Designing a minibinder against a Bacillota mRNA interferase

The binder covers a surface of this mRNA interferase made of a helix, which mixes charged and hydrophobic side chains, and the loops beside it, one of which carries a proline-isoleucine-proline stretch. The binder has 94 residues and meets this surface with its first and third helices. Every structure and every effect on binding described here is computed, not measured.

Target sequence: MFPKRGELWWANLGQGSGSEQQGTRPVLIIQNNVGNRFSTTTIVAAITDADKKPIPTHVQLGNDNGLPNSSTVMLEQIRTIDKERLESKIGDLSQTDMRLISKAIRISVGLVDDW

Starting binder: HKFTDEETQQRKKETEEIINALEKRPNPKLIRKTIKLVKVIIKKIENPAFTLIAKLSLEDLEALLAKAEAQGASDDGNKEAEKKFDKLEKKVNQ

Predicted starting complex, target first:
Amino acid sequence: MFPKRGELWWANLGQGSGSEQQGTRPVLIIQNNVGNRFSTTTIVAAITDADKKPIPTHVQLGNDNGLPNSSTVMLEQIRTIDKERLESKIGDLSQTDMRLISKAIRISVGLVDDW
Amino acid sequence: HKFTDEETQQRKKETEEIINALEKRPNPKLIRKTIKLVKVIIKKIENPAFTLIAKLSLEDLEALLAKAEAQGASDDGNKEAEKKFDKLEKKVNQ
């Protein structure tokens, strides 16, 4: 069994630099499923429930995904983590939200150079 | 009236919901209407940093239209997309 792209998970991100990076935080799996199956690592995007001024790389999530609070995925804050840091699955994003996620990823990593 | 950043976020999600419905059951007439509506949305976006995602949606719609026409898709049906389109059109035309 392996984490799949579009799944929300509780992940233990360990101790961060500075304060307040302890404990388990929600993340969105964004890596392709070949990588998710065969690599020891995956690629995730950070999630926040804080009110933030929207930017083009943010995606406000809908409600029926298992998160306890209204939440935003931040595609400018992506990182690679060891799959062992994933603790438990929260839920799945809708197809509509994943379309927005995919567009935000393309913007964030510079794959859209015509405008 | 221009859309604020928060209104633009809502229009973005509403647009993707229509595209998702149209991918399930393409309706070339409705795809063309949606393309026209998204072009209006782009002109109403106050903050130009947000136009990029709308342009990506426009590209998706244009590709979907070309595919639907090549496959001979009908202009009938897709009540889900029609309802979503009508709701969005009212917001854009306010």
């Amino acid at each position: 069994m392996f984490p799949k792209r579009g799944e929300l998970w509780w992940a233990n991100l360990g101790q961060g630099s500075g304060s307040e990076q302890q404990g388990t935080r929600p993340v969105l799996i964004i890596q392709n499923n070949v990588g998710n199956r065969f690599s020891t690592t995956t690629i995730v995007a950070a999630i926040t429930d804080a009110d933030k001024k929207p930017i083009p790389t943010h995606v406000q999530l809908g409600n029926d995904n298992g998160l306890p609070n209204s939440s935003t995925v931040m595609l400018e804050q992506i990182r690679t983590i060891d799959k062992e840091r994933l603790e438990s699955k929260i839920g799945d994003l809708s197809q509509t939200d994943m379309r927005l996620i995919s567009k935000a990823i393309r913007i964030s990593v510079g794959l859209v150079d015509d405008w | 009236h221009k859309f604020t950043d928060e209104e633009t976020q809502q229009r973005k999600k509403e647009t993707e919901e229509i595209i998702n419905a149209l991918e399930k059951r393409p309706n070339p007439k409705l795809i063309r209407k949606t393309i026209k509506l998204v072009k209006v949305i782009i002109k109403k976006i106050e903050n130009p940093a947000f136009t990029l995602i709308a342009k990506l949606s426009l590209e998706d719609l244009e590709a979907l239209l070309a595919k639907a026409e090549a496959q001979g898709a009908s202009d009938d049906g897709n009540k889900e997309a029609e309802k979503k389109f009508d709701k969005l059109e009212k917001k854009v035309n306010q």

Each mutant is made from and compared with the parent sequence, meaning the best design so far. All mutations are in the binder.

1. What happens when p.Lys12Ile and p.Asn20Val are made together in the first helix? The pair is predicted to strengthen binding greatly. Lys12 lies against target Leu100, whereas Ile12 hardly reaches it. Val20 stays against target Gln95 but gives up the hydrogen bond that Asn20 makes there. Elsewhere, binder Asp5, Glu16 and Ala49 gain packing against target Pro54, Arg99 and Pro56, respectively, while binder Leu56 leaves target Ile107. This mutant alone cannot divide the credit, and both mutations enter the parent sequence.

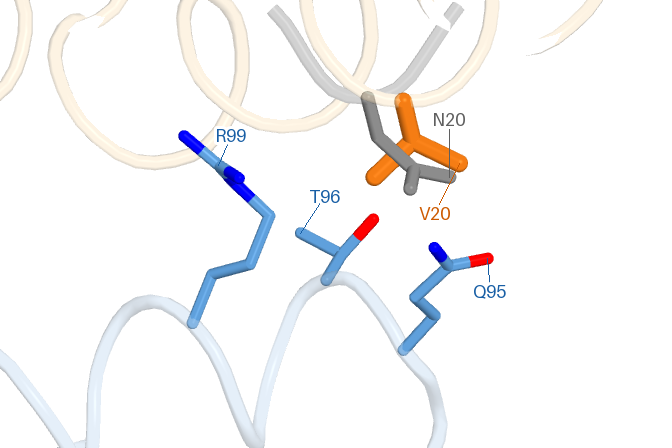
The p.Asn20Val site near target Gln95, Thr96 and Arg99, with the old side chain gray, the new one orange and target residues blue. The close-ups each come from a single predicted structure, whose polar contacts are dashed; some don't hold up in repeat predictions, and the text doesn't count them.

2. How does a charge reversal in the first helix, p.Glu16Lys, fare? It is predicted to weaken binding severely. Glu16 rests against target Arg99, Leu100 and Lys103 and forms salt bridges with the arginine and lysine. The mutant cannot be placed reliably on the target, but repulsion between like charges is a likely cause.

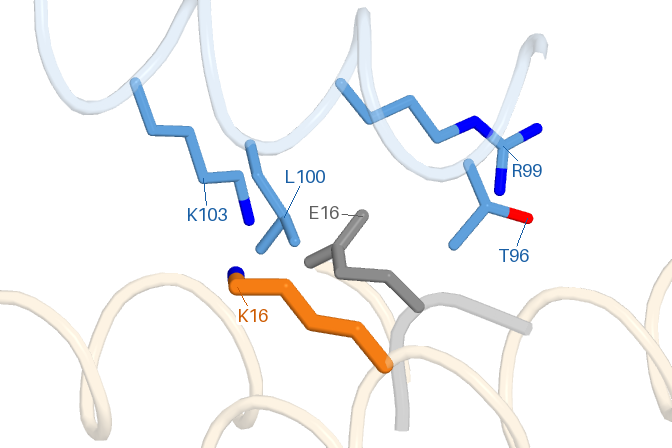
The p.Glu16Lys site with target Thr96, Arg99, Leu100 and Lys103.

3. What about p.Glu16Gln, which keeps the shape and removes the charge? This is predicted to weaken binding. Gln16 touches target Thr96, Arg99 and Leu100 and hydrogen-bonds to Lys103, but a neutral amide cannot form the salt bridges of glutamate. The negative charge itself therefore seems to matter.

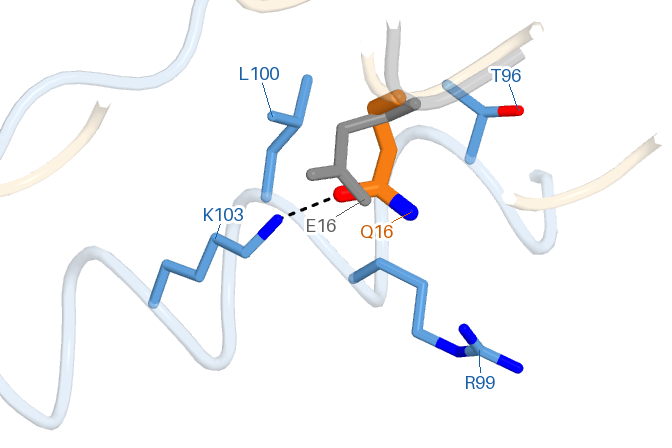
A view of p.Glu16Gln among target Thr96, Arg99, Leu100 and Lys103.

4. What follows from p.Val20Asn, which restores the starting residue while keeping Ile12? The reversion is predicted to weaken binding. Asn20 recovers its hydrogen bond to target Gln95, while binder Ile53 loses contact with target Pro56. Valine thus contributes in its own right, perhaps because an exposed hydrogen bond gains little over bonding to water, whereas covering a nonpolar side chain is favorable.

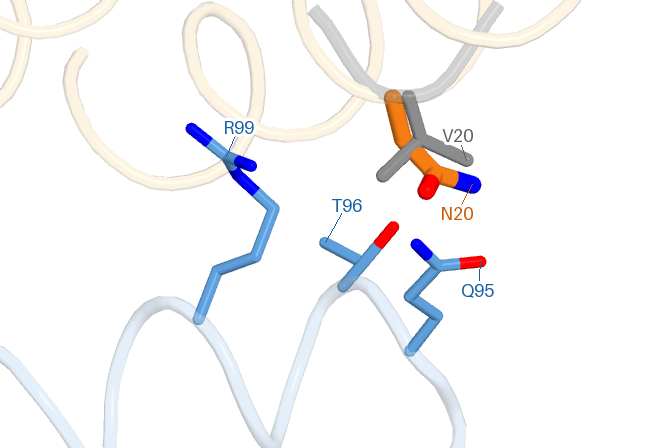
The p.Val20Asn site beside target Gln95, Thr96 and Arg99.

5. Does trimming a first-helix side chain with p.Ile19Ala matter? Predicted binding is essentially unchanged. Ile19 leans on target Arg99 and Ala19 only grazes it, so that contact appears to contribute little. The parent sequence keeps Ile19.

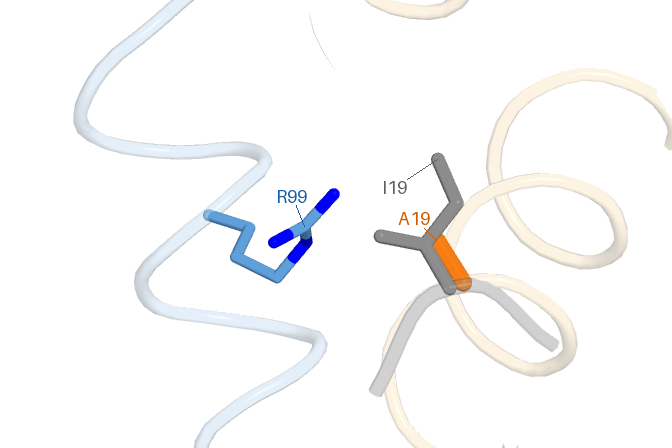
A view of p.Ile19Ala next to target Arg99.

6. What is the effect of p.Glu17Lys with p.Val20Arg? Together they are predicted to weaken binding sharply. Lys17 touches target Thr96 as Glu17 does, and Arg20 keeps the contact with target Gln95 and adds a hydrogen bond. These contacts do not explain the loss, although added positive charge near target Arg99 might.

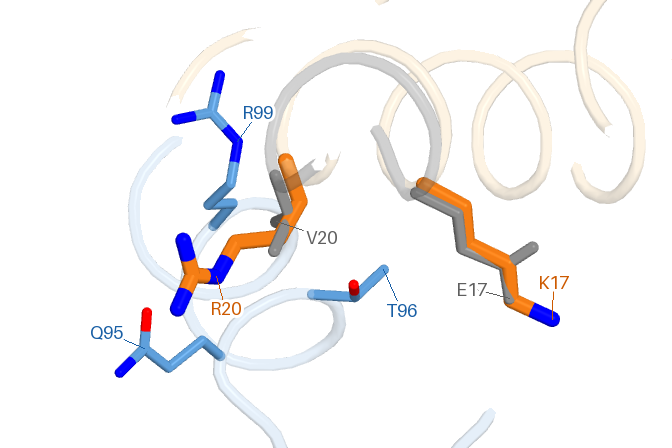
The p.Val20Arg and p.Glu17Lys sites with target Gln95, Thr96 and Arg99.

7. Suppose p.Val20Gln is paired with p.Phe50Leu in the third helix: what results? The mutant is predicted to weaken binding greatly. Gln20 adds hydrogen bonds to target Gln95 and Thr96. However, Phe50 spans target Pro54, Ile55 and Pro56, and Leu50 reaches only Pro54. Binder Lys13 and Glu16 also lose some packing against the target helix. Poorer coverage of the loop is a plausible cause, but either mutation could be responsible.

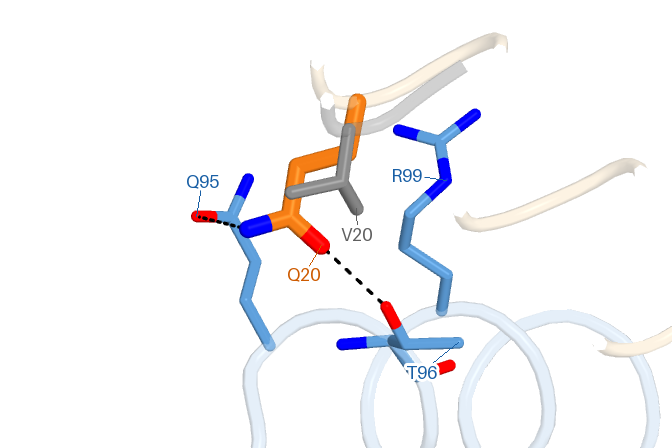
A view of p.Val20Gln near target Gln95, Thr96 and Arg99.

8. How does the design respond to p.Phe50Gly and p.Asp60Asn, both in the third helix? They are predicted to weaken binding severely, and no dependable model of the complex emerges. Glycine removes the ring that covers the target loop and tends to destabilize helices. Asparagine removes the charge with which Asp60 forms salt bridges to target Arg99 and Lys103. Their separate costs are unknown.

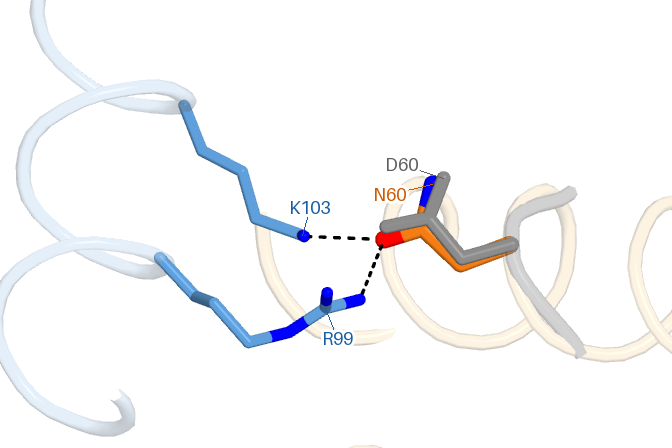
The p.Asp60Asn site with target Arg99 and Lys103.

9. What does p.Phe50Asn do by itself? It is predicted to weaken binding by a wide margin. Asn50 merely brushes target Pro54 and Pro56, and binder Ala49 and Leu52 lose their respective contacts with target Pro56 and Val112. Proline rings stack well against aromatic faces, so a small polar amide is probably a poor substitute for phenylalanine.

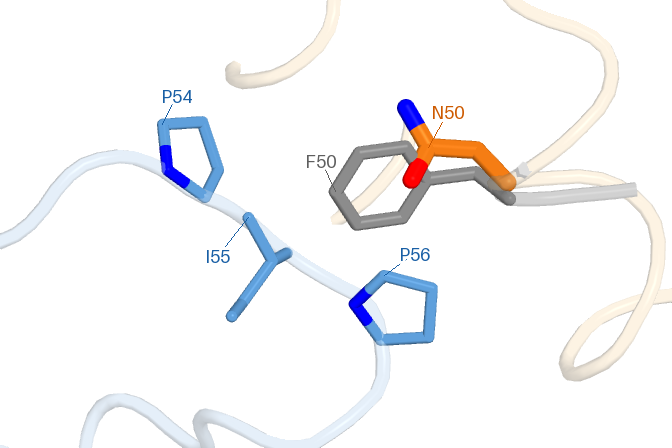
A view of p.Phe50Asn at target Pro54, Ile55 and Pro56.

10. Is there any effect from p.Asp5Glu, which lengthens an acid early in the first helix? Yes, it is predicted to weaken binding. Both residues sit against target Pro54 and carry the same charge, so the contacts leave the difference unexplained.

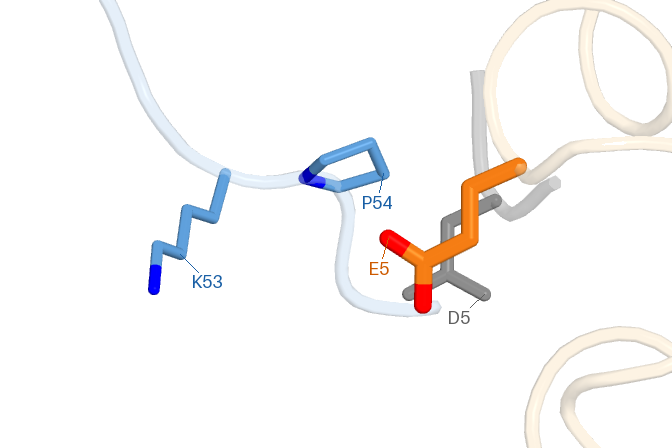
The p.Asp5Glu site beside target Lys53 and Pro54.

11. What comes of the hydrophobic exchanges p.Ile19Leu and p.Leu56Val? The combination is predicted to weaken binding greatly. In the parent sequence, Ile19 touches target Arg99, while Leu56, in the third helix, nestles among target Lys103, Arg106 and Val112. The mutant's placement is too uncertain to show new contacts. Valine is shorter and less suited to helices than leucine, which may matter, though this pair alone cannot establish that.

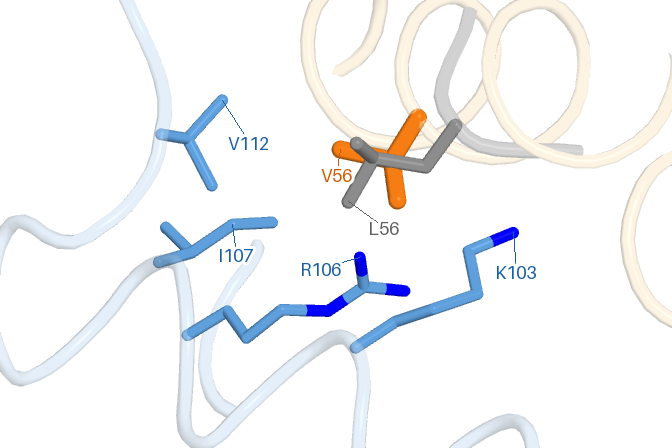
A view of p.Leu56Val among target Lys103, Arg106, Ile107 and Val112.

12. How do p.Glu6Arg and p.Glu16Arg act together in the first helix? They are predicted to weaken binding sharply. Glu6 lies against target Pro54 and Glu16 pairs with target Arg99 and Lys103, but the arginine mutant has no trustworthy bound arrangement. The result fits a need for negative charge at binder position 16 and leaves the role of position 6 open.

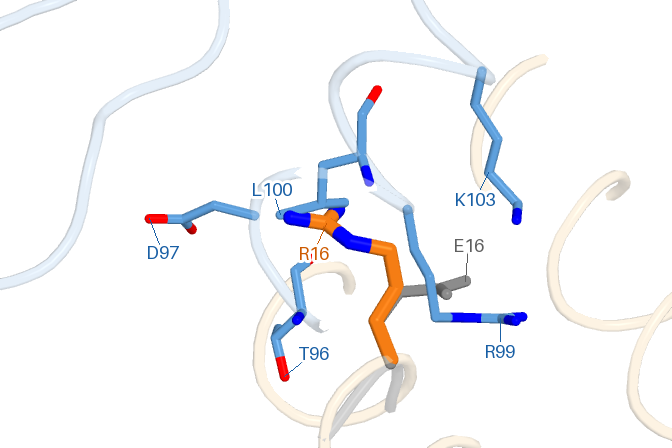
The p.Glu16Arg site, overlaid on the parent's pose, with target Thr96, Asp97, Arg99, Leu100 and Lys103.

13. What if p.Glu16Asp keeps the charge on a shorter side chain? This is predicted to weaken binding greatly. Asp16 retains the contact with target Leu100 and the salt bridge to Lys103 but no longer reaches Arg99. Binder Ile19 and Leu56 also part from target Arg99 and Arg106, respectively. Since glutamine costs less, reach appears to matter here as well as charge.

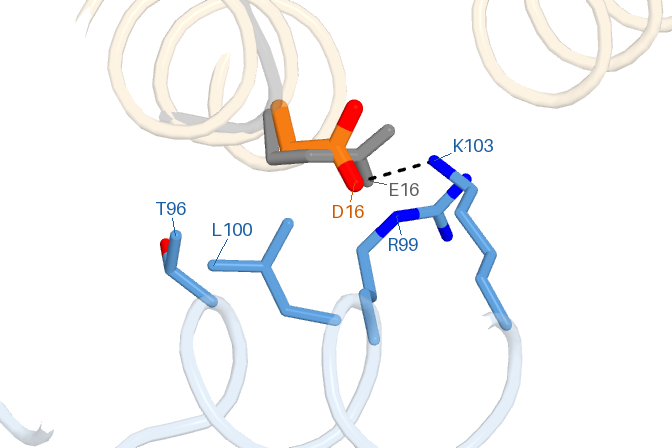
A view of p.Glu16Asp with target Thr96, Arg99, Leu100 and Lys103.

14. Where does combining p.Glu16Lys with p.Glu17Lys lead? The pair is predicted to weaken binding severely. It removes the acid that bridges target Arg99 and Lys103 and the one that touches target Thr96, and the binder's position becomes uncertain. Lys16 alone already has a large cost, so little can be learned about Lys17.

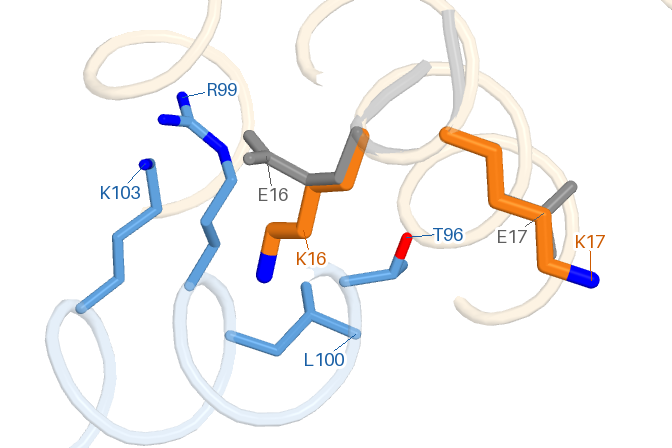
The p.Glu16Lys and p.Glu17Lys sites, overlaid on the parent's pose, with target Thr96, Arg99, Leu100 and Lys103.

15. How does an acid facing the target loop, p.Phe50Glu, perform? It is predicted to weaken binding greatly. Glu50 makes only glancing contact with target Pro54, Ile55 and Pro56, all of which Phe50 covers. A carboxylate probably gains little from this nonpolar patch to repay any water it sheds.

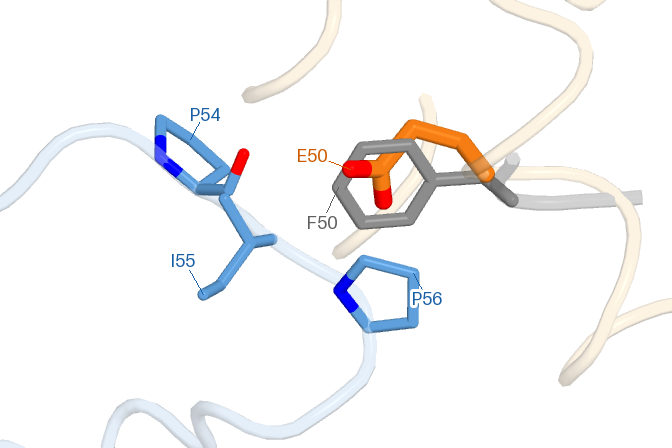
A view of p.Phe50Glu at target Pro54, Ile55 and Pro56.

16. What does p.Ile19Leu do alone? It is predicted to leave binding about the same, and the parent sequence stays as it is. Leu19 rests on target Arg99 just as Ile19 does. This points to p.Leu56Val as the likely source of the loss in mutant 11.

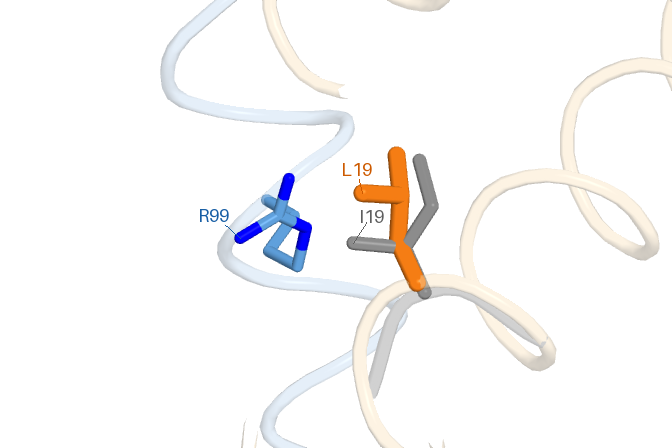
The p.Ile19Leu site next to target Arg99.

17. What happens when p.Lys13Arg exchanges one basic residue for another in the first helix? The mutation is predicted to strengthen binding. Arg13 keeps the lysine's salt bridge to target Asp97 and contact with Leu100, and adds a hydrogen bond to the backbone of target Gln60. Its broad guanidinium group probably lets it serve both polar partners at once. Arg13 joins the parent sequence.

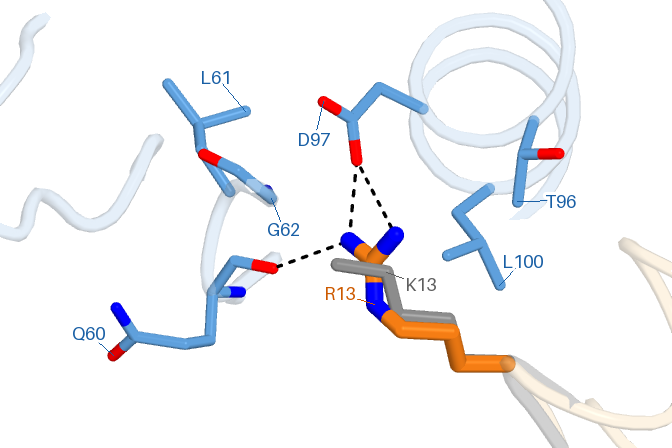
A view of p.Lys13Arg with target Gln60, Leu61, Gly62, Thr96, Asp97 and Leu100.

The best design overall is mutant 17, which carries p.Lys12Ile, p.Lys13Arg and p.Asn20Val. It is predicted to bind far more strongly than the starting binder, and its interface is modelled with confidence.

Final binder: HKFTDEETQQRIRETEEIIVALEKRPNPKLIRKTIKLVKVIIKKIENPAFTLIAKLSLEDLEALLAKAEAQGASDDGNKEAEKKFDKLEKKVNQ

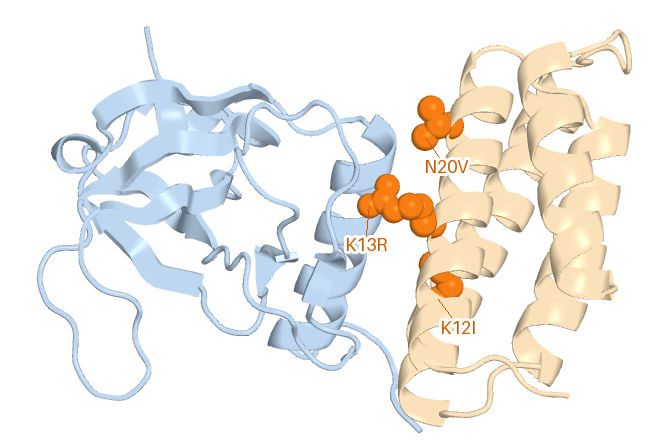
The whole final complex, with the target pale blue, the binder pale orange and side chains that differ from the start as orange spheres.

Against the target helix, the predictions favor glutamate at binder position 16, with the charge and length to engage target Arg99 and Lys103. Binder Glu23 and Asp60 also pair with this basic patch, though neither is tested alone. Arginine is preferred to lysine at position 13, where it links target Asp97 and the Gln60 backbone, and valine to asparagine at position 20. Ile12 is retained without a clear role, and position 19 tolerates alanine or leucine.

In the third helix, the predictions favor the aromatic ring of Phe50 across target Pro54, Ile55 and Pro56, and probably the full length of Leu56 against target Lys103, Arg106 and Val112. They argue against a basic, neutral or shortened residue at binder position 16, a small polar or acidic one at 50, and positive charges at 17 and 20 together. They also caution against judging a mutation by new hydrogen bonds alone, since every mutant that adds one from position 20 has weaker predicted binding.